Biochemist: What is the target, and where does the nanobody sit?

Structural biologist: It is the glucose-specific EIIA component of the bacterial phosphotransferase system. The modelled site combines a hydrophobic patch, several histidines and acidic side chains.

Biochemist: Here is the target: MSETLILKAPVSGVVYPLERVPDPVFAQKLVGDGLSVDPTDSCLRAPCAGEVIHVHPASHALTLRTAEGVEVLMHIGIDTVSMKGAGFTPRVKAGDRVETGAPLIDFDLDAVATQAKSLLTQIIITSL

And the starting nanobody: EVQLVESGGGLVQAGGSLRLSCVASGITPDFYVMAWYRQPPGNERDWVATIEGQRTKYADSVKGRFTVSRDNAKNTLYLQMNSLEPEDTATYYCWDVLNRIWGQGTLVTVSS

Here is the predicted structure of the unmutated complex.
């Protein structure tokens, strides 16, 4: 018997295929498969229950692992690491358990829109 | 600032092995998502392998011959290359995916 994992959108916005992302590693699915979102709000939220297993020091990327071992990488924008954490506020740290919808990272949507290469935010299953 | 420095390249005969290293310097890098690329002479950079956490992915051309690994205590990424072929001749680069930083490159020449 297999169980279905339901992922809720971690941020509101318009969904685009990964191939539209202006970064070859993501667009060519070299880290994993998933989709991207052009966000309309400013809080990345947990798409499912799980454990936070990594938060990048610049707070623009986070990986969540479910009890089933599914790992979800969420990466806000493209070239957002160049902001060096400005405009990003993590609400969690590695080791934290979260429920679906829990706030993970607050980000300054306007700052990302003006300073980053792209707002497209990647949601990638890395465990497959 | 983080800088990536590859090493371990050189001349090797077909069938041989090399281990490449990519060492981070400066402010501590994350190293959570890293990749190896290679650029054959006169060609574009081609993806070789990605490591995310404990998971690895490989280009079909290198599966079973190359192994990526890392040692977080040493801030070092490795590429073990076995059963080398002349077609593996290239400059090899490490790429820090989340920091978006390329290394300097290290040349591997495989002769028959």
């Amino acid at each position: 018997m297999s169980e279905t994992l339901i992922l809720k959108a971690p941020v509101s916005g318009v969904v685009y295929p990964l191939e539209r992302v202006p970064d070859p590693v993501f667009a060519q699915k070299l880290v994993g498969d998933g989709l991207s979102v052009d966000p309309t709000d400013s809080c990345l939220r947990a798409p499912c229950a799980g454990e936070v297993i990594h938060v990048h020091p610049a707070s623009h990327a986070l990986t969540l692992r479910t009890a089933e071992g599914v790992e979800v990488l969420m990466h806000i924008g493209i070239d957002t690491v160049s902001m060096k954490g400005a405009g990003f506020t993590p609400r969690v740290k590695a080791g934290d358990r979260v429920e679906t919808g829990a706030p993970l990272i607050d980000f300054d949507l306007d700052a990302v829109a003006t300073q980053a290469k792209s707002l497209l935010t990647q949601i990638i299953i890395t465990s497959l | 600032e983080v800088q990536l420095v590859e090493s371990g390249g050189g001349l090797v005969q077909a069938g041989g092995s090399l281990r490449l290293s990519c060492v981070a310097s400066g402010i501590t890098p994350d190293f959570y998502v890293m990749a190896w690329y290679r650029q054959p002479p006169g060609n574009e950079r081609d993806w070789v392998a990605t490591i995310e956490g404990q998971r690895t992915k490989y280009a079909d051309s290198v599966k079973g011959r190359f192994t990526v690994s890392r040692d977080n205590a040493k801030n070092t990424l490795y590429l073990q290359m076995n059963s080398l072929e002349p077609e593996d001749t290239a400059t090899y680069y490490c790429w820090d995916v989340l920091n978006r930083i390329w290394g300097q490159g290290t040349l591997v020449t495989v002769s028959s």

Structural biologist: Numbering runs sequentially along each chain, not by an antibody scheme. All structures and outcomes here are computed, not measured.

Biochemist: Would E52→A, Q54→S and K57→R in CDR2 improve our starting design?

Structural biologist: Yes, a large predicted improvement, and all three are kept. A52 still touches target T126, S54 grazes target E71, and R57 trades contact with target L30 for a hydrogen bond to the L128 backbone. Removing a negative charge near E71 plausibly helps, even though binder R55 loses its salt bridge there, but no change is isolated.

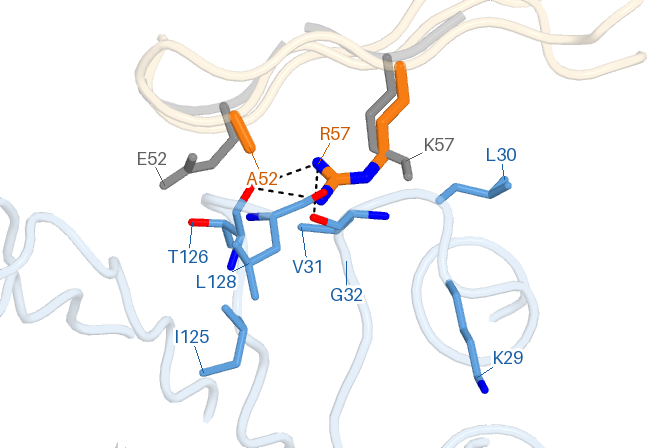
K57→R and E52→A near target L30, T126 and L128, with old side chains gray, new ones orange and target residues blue. In every panel, a dashed line is a polar contact in that particular model; the text goes by what most predictions agree on, which may be fewer bonds.

Biochemist: Tell me if T28→D and D30→E in CDR1, with R100→Y in CDR3, compromise binding.

Structural biologist: No, predicted binding is about the same, so the best design so far stands. D28 still meets target P57, while E30 loses the hydrogen bond to target H54. Y100 gives up salt bridges to target D23 and D79 but hydrogen-bonds to D23 and reaches H75, which may compensate.

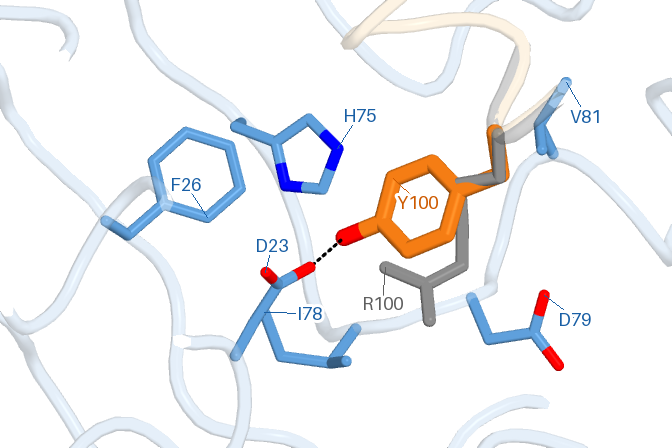
R100→Y near target D23, H75 and D79.

Biochemist: Is the interaction likely to be reinforced by S54→Y and, in CDR3, L98→I?

Structural biologist: No, it is predicted to be badly undermined. I98 reaches target H75 but loses A61 and the backbone hydrogen bond to H60, while Y54 finds no lasting partner. Isoleucine branches nearer the backbone, which may fit poorly here.

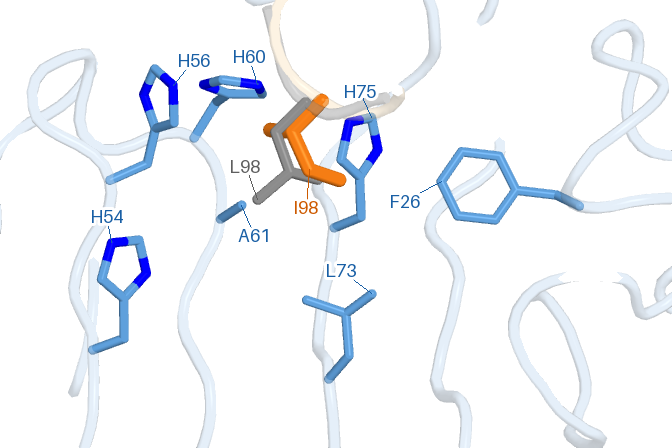
L98→I near target H60, A61 and H75.

Biochemist: How do D30→N and L98→D affect recognition?

Structural biologist: Predicted recognition suffers greatly. N30 hydrogen-bonds to target H56 instead of H54. D98 bonds to target H75 but loses H60 and A61; putting a charge where leucine sat is probably costly.

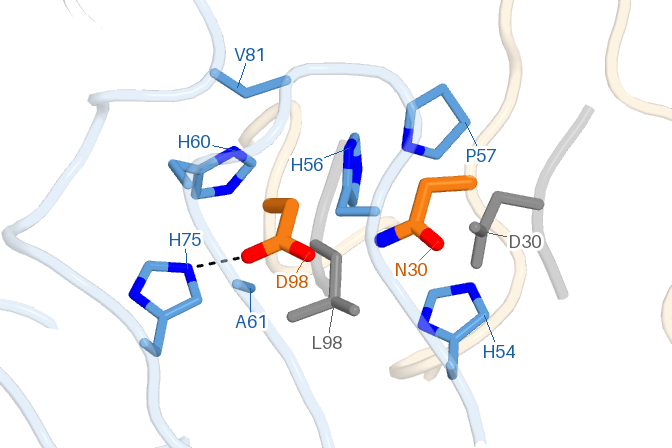
L98→D and D30→N near target H54, H56 and H75.

Biochemist: Would the variant with D30→G and R57→K beat the best design so far?

Structural biologist: No, a predicted setback. G30, lacking a side chain, loses target H54, H56 and P57. K57 still bonds to the target backbone, at K29, so I suspect the glycine more.

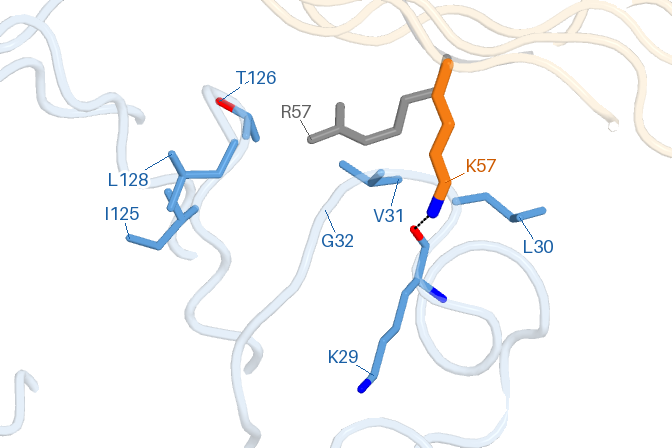
R57→K near target K29 and L128.

Biochemist: Tell me if S54→L and R100→S compromise binding.

Structural biologist: Yes, predicted binding falls sharply. L54 only grazes target E71, as serine did. S100 loses both salt bridges and scarcely reaches target D79 and V81, suggesting it is too short.

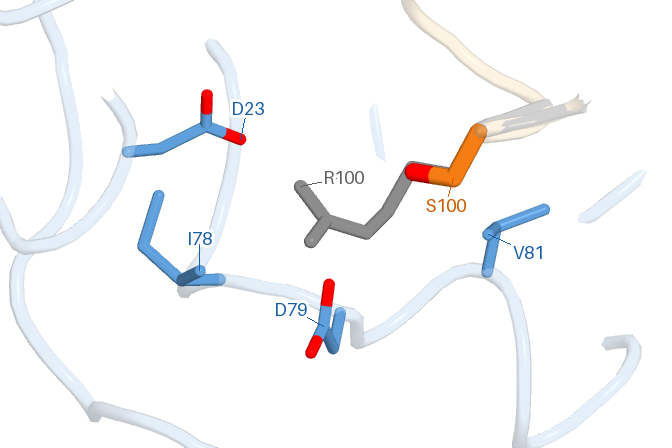
R100→S near target D23, D79 and V81.

Biochemist: Are Y32→F in CDR1 and N99→S in CDR3 likely to reinforce the interaction?

Structural biologist: Yes, it is predicted to strengthen, and both carry forward. F32 loses the hydrogen bond to target E71 but stays against I53, H54 and T63, and S99 preserves the bond to target H56. Binder W95 and L98 gain contact with target V25 and L73 respectively, perhaps reflecting a closer hydrophobic fit.

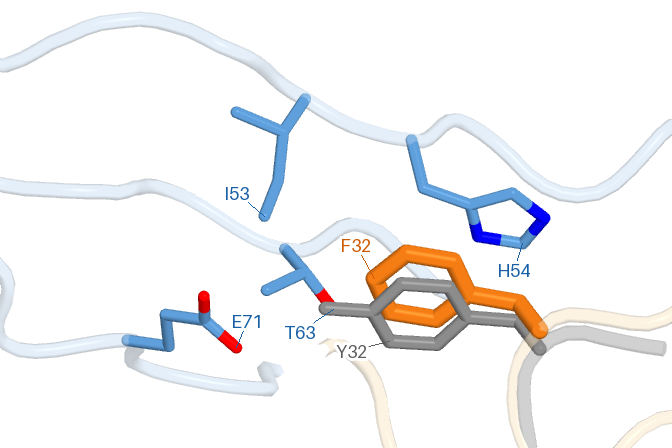
Y32→F near target I53, H54, T63 and E71.

Biochemist: Help me understand recognition with D30→P plus T50→W and G53→N in CDR2.

Structural biologist: It is predicted to be far poorer. P30 loses the hydrogen bond to target H54, and W50 loses the one to the target's L30 backbone. Although N53 bonds to target E71, binder A52 and R57 lose contacts, so the bulky tryptophan may displace the loop.

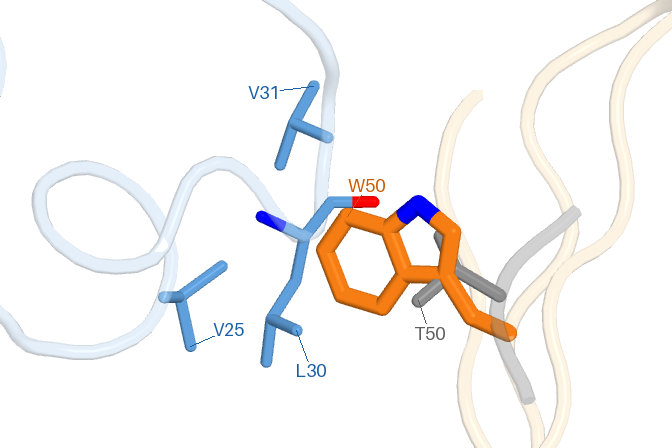
T50→W near target V25, L30 and V31.

Biochemist: Would switching to R57→V and R100→F improve our hit?

Structural biologist: No, a large predicted setback. V57 loses the hydrogen bonds to the target backbone at V31 and T126. F100 keeps target V81 but neither salt bridge. These nonpolar side chains cannot replace arginine's polar contacts, a likely cause.

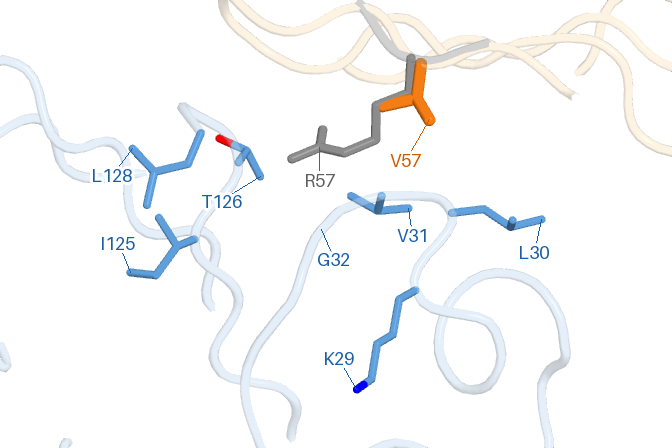
R57→V near target L30, V31 and T126.

Biochemist: Tell me if T28→G and, in CDR2, R55→G compromise binding.

Structural biologist: They don't; predicted binding strengthens, and both are kept. Position 28 has no stable contact either way, and G55 largely withdraws from target T126 and S127. Binder S54 gains a backbone hydrogen bond to target E71, and R57 reaches target G32, so glycine may let CDR2 settle differently.

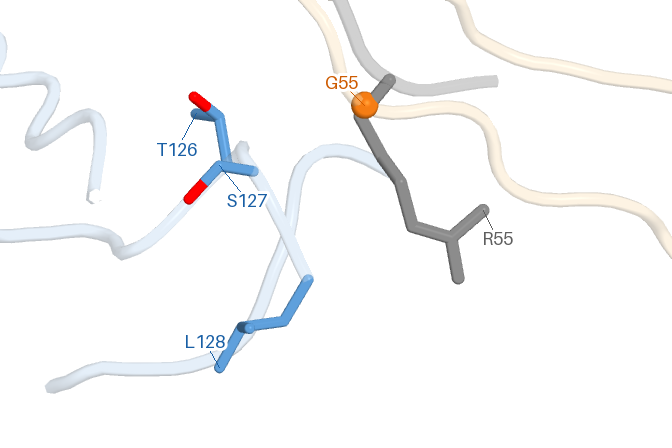
R55→G near target T126 and S127.

Biochemist: Is the interaction likely to be reinforced by A52→K, S54→H and, in CDR3, V97→M?

Structural biologist: No, the prediction is far worse. The smaller originals met target T126, E71 and V25 respectively. This variant cannot be placed reliably on the target, so contacts offer no explanation.

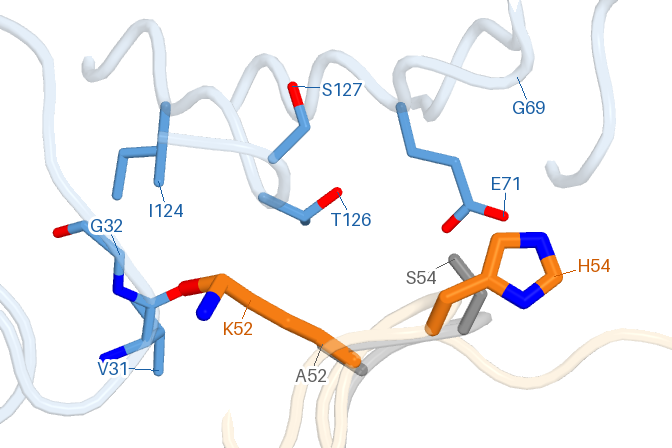
A52→K and S54→H near target E71 and T126.

Biochemist: I wonder what A52→I and G55→R do to recognition.

Structural biologist: Modelled recognition suffers badly. I52 still touches target T126 and R55 regains S127, but binder S54 loses its hydrogen bonds to target E71. The added bulk may disturb the loop.

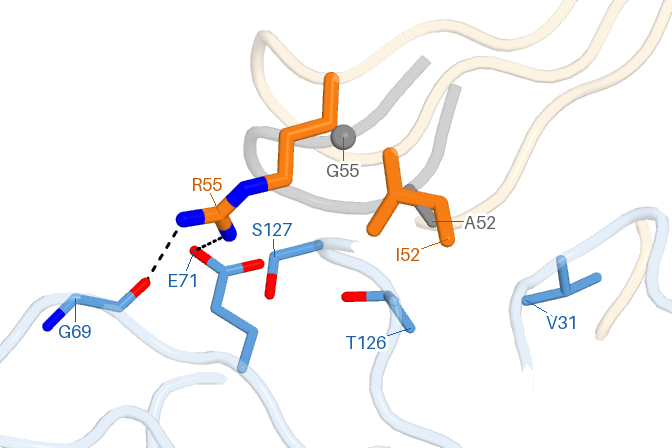
G55→R and A52→I near target E71, T126 and S127.

Biochemist: Would S54→V with L98→Y improve on the best design so far?

Structural biologist: No, a large computed setback. V54 keeps the backbone hydrogen bond to target E71 but not the side-chain one. Y98 loses target H60 and L73, and neighbouring S99 loses its bond to target H56, suggesting the ring is too large.

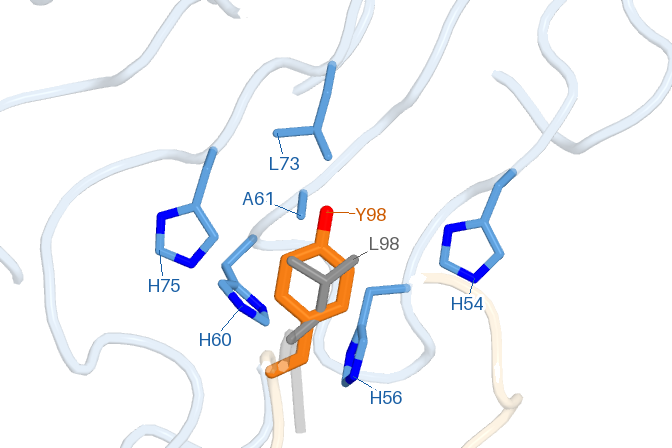
L98→Y near target H56, H60 and L73.

Biochemist: Tell me if V97→Y and S99→I compromise binding.

Structural biologist: Yes, severely, in the prediction. Y97 adds target V31 and I99 adds V81, but the hydrogen bond to target H56 disappears, and binder W95 and L98 lose hydrophobic contacts. CDR3 may be overcrowded.

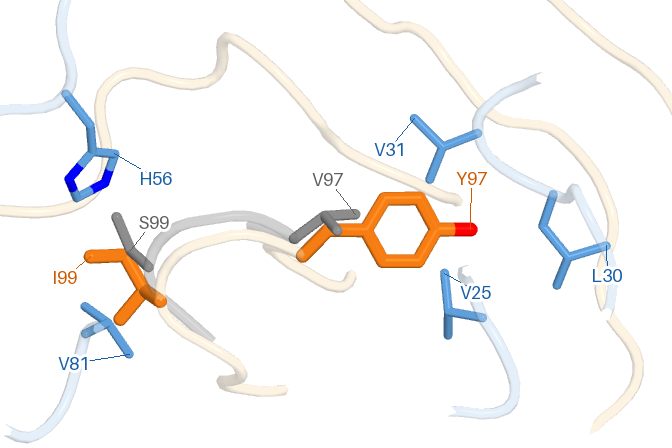
V97→Y and S99→I near target V25, V31, H56 and V81.

Biochemist: Are S99→L and R100→Y likely to reinforce the interaction?

Structural biologist: No, it is expected to weaken. L99 touches target H56 without hydrogen-bonding, and Y100 replaces the salt bridges with a hydrogen bond to target D23. Since Y100 was tolerated in an earlier variant, L99 is the likelier cause.

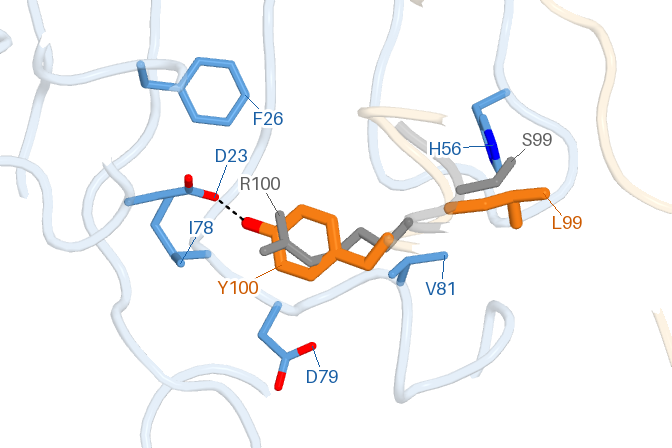
R100→Y and S99→L near target D23, H56 and D79.

Biochemist: How does recognition respond to F32→L with S99→L?

Structural biologist: It is predicted to suffer. L32 keeps target H54 but loses I53 and T63, apparently covering less surface than the ring. L99 again lacks the bond to target H56. Either could contribute.

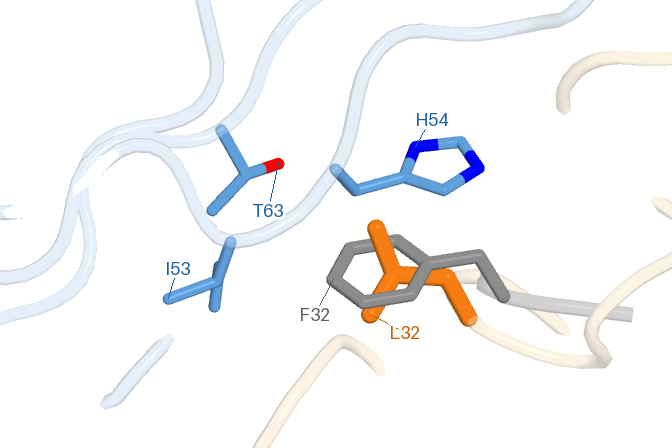
F32→L near target I53, H54 and T63.

Biochemist: Would adopting D30→E, A52→V and R57→E improve our hit?

Structural biologist: No, a large predicted setback. V52 adds target V31, but E30 loses its hydrogen bond to target H54, and E57 loses target K29, V31 and G32. Glutamate cannot donate hydrogen bonds to backbone carbonyls as arginine can, which may matter at 57.

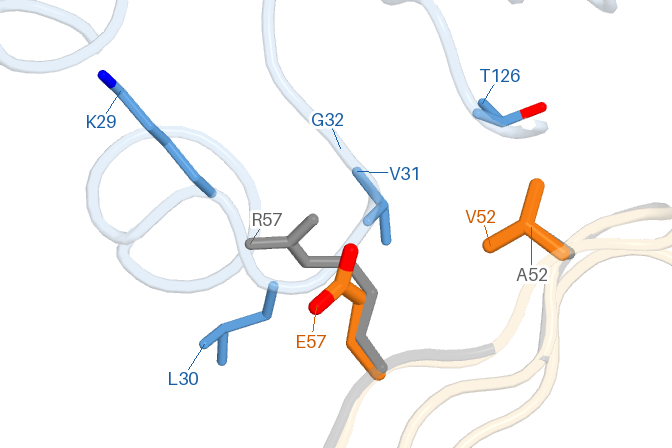
R57→E and A52→V near target K29, V31 and T126.

Biochemist: Tell me if A52→T and V97→I compromise binding.

Structural biologist: No, predicted binding is essentially unchanged, and neither is carried forward. T52 adds a hydrogen bond to the target's T126 backbone, and I97 reaches target V31. These gains may be offset as binder V33 loses V31 and R100 loses its salt bridge to target D79.

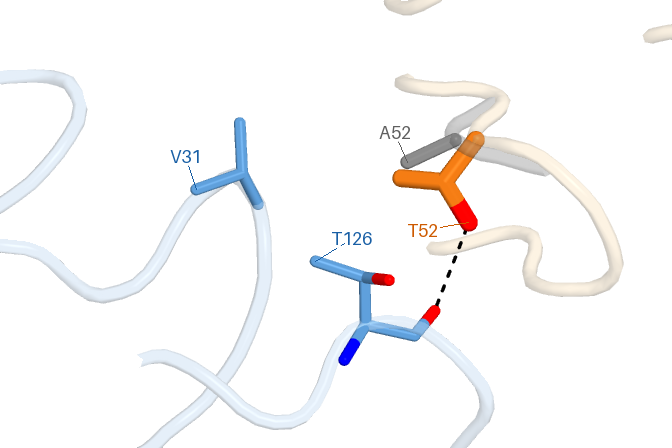
A52→T near target V31 and T126.

Biochemist: Is the interaction likely to be reinforced by F32→L and L98→Q?

Structural biologist: No, it is predicted to be much weaker. L32 loses target I53. Q98 preserves the backbone hydrogen bond to target H60 but loses L73, suggesting that leucine's hydrophobic fit matters too.

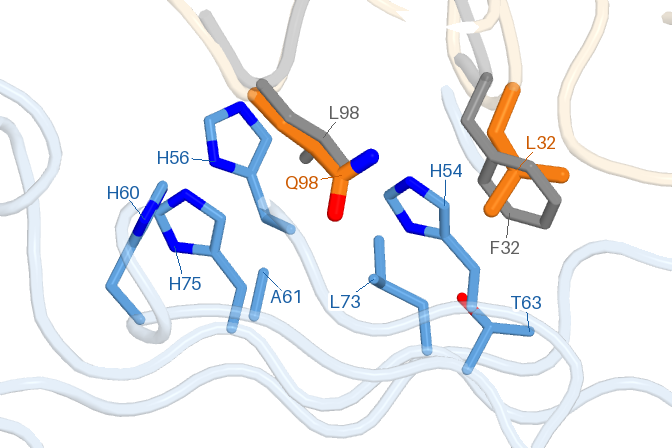
L98→Q and F32→L near target H54, H60 and L73.

Biochemist: Which design is best overall?

Structural biologist: The one carrying T28→G, Y32→F, E52→A, Q54→S, R55→G, K57→R and N99→S. Its interface is confidently modelled, and it is predicted to be far better than the start: EVQLVESGGGLVQAGGSLRLSCVASGIGPDFFVMAWYRQPPGNERDWVATIAGSGTRYADSVKGRFTVSRDNAKNTLYLQMNSLEPEDTATYYCWDVLSRIWGQGTLVTVSS

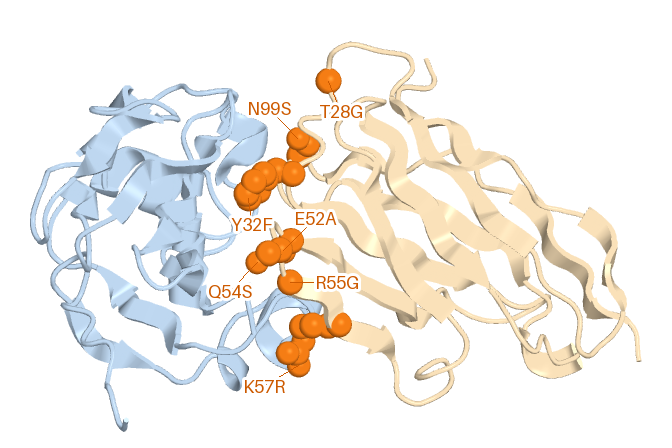
The final complex, with the target pale blue, the binder pale orange and side chains that differ from the start as orange spheres.

Biochemist: What does this target want from a binder?

Structural biologist: Changes came in groups, so individual preferences are inferred. In CDR3, the predictions favor leucine at 98 against target H56, A61 and L73, a small hydrogen-bonding residue at 99 for target H56, and arginine at 100 for target D23 and D79, though tyrosine can be tolerated. In CDR1, they favor phenylalanine at 32 and aspartate at 30 around target H54.

Binder V33, W47, T50, W95 and V97 cover the target's hydrophobic V25, L30 and V31. CDR2 fares best with small, uncharged residues at 52, 54 and 55, including serine at 54 for target E71, and with arginine at 57 reaching the target backbone.

The predictions disfavor charge at 52, bulky replacements at 50, 52 and 54, hydrophobic residues at 99, a short side chain at 100, loss of the hydrogen-bond donor at 57, and every tested replacement of L98.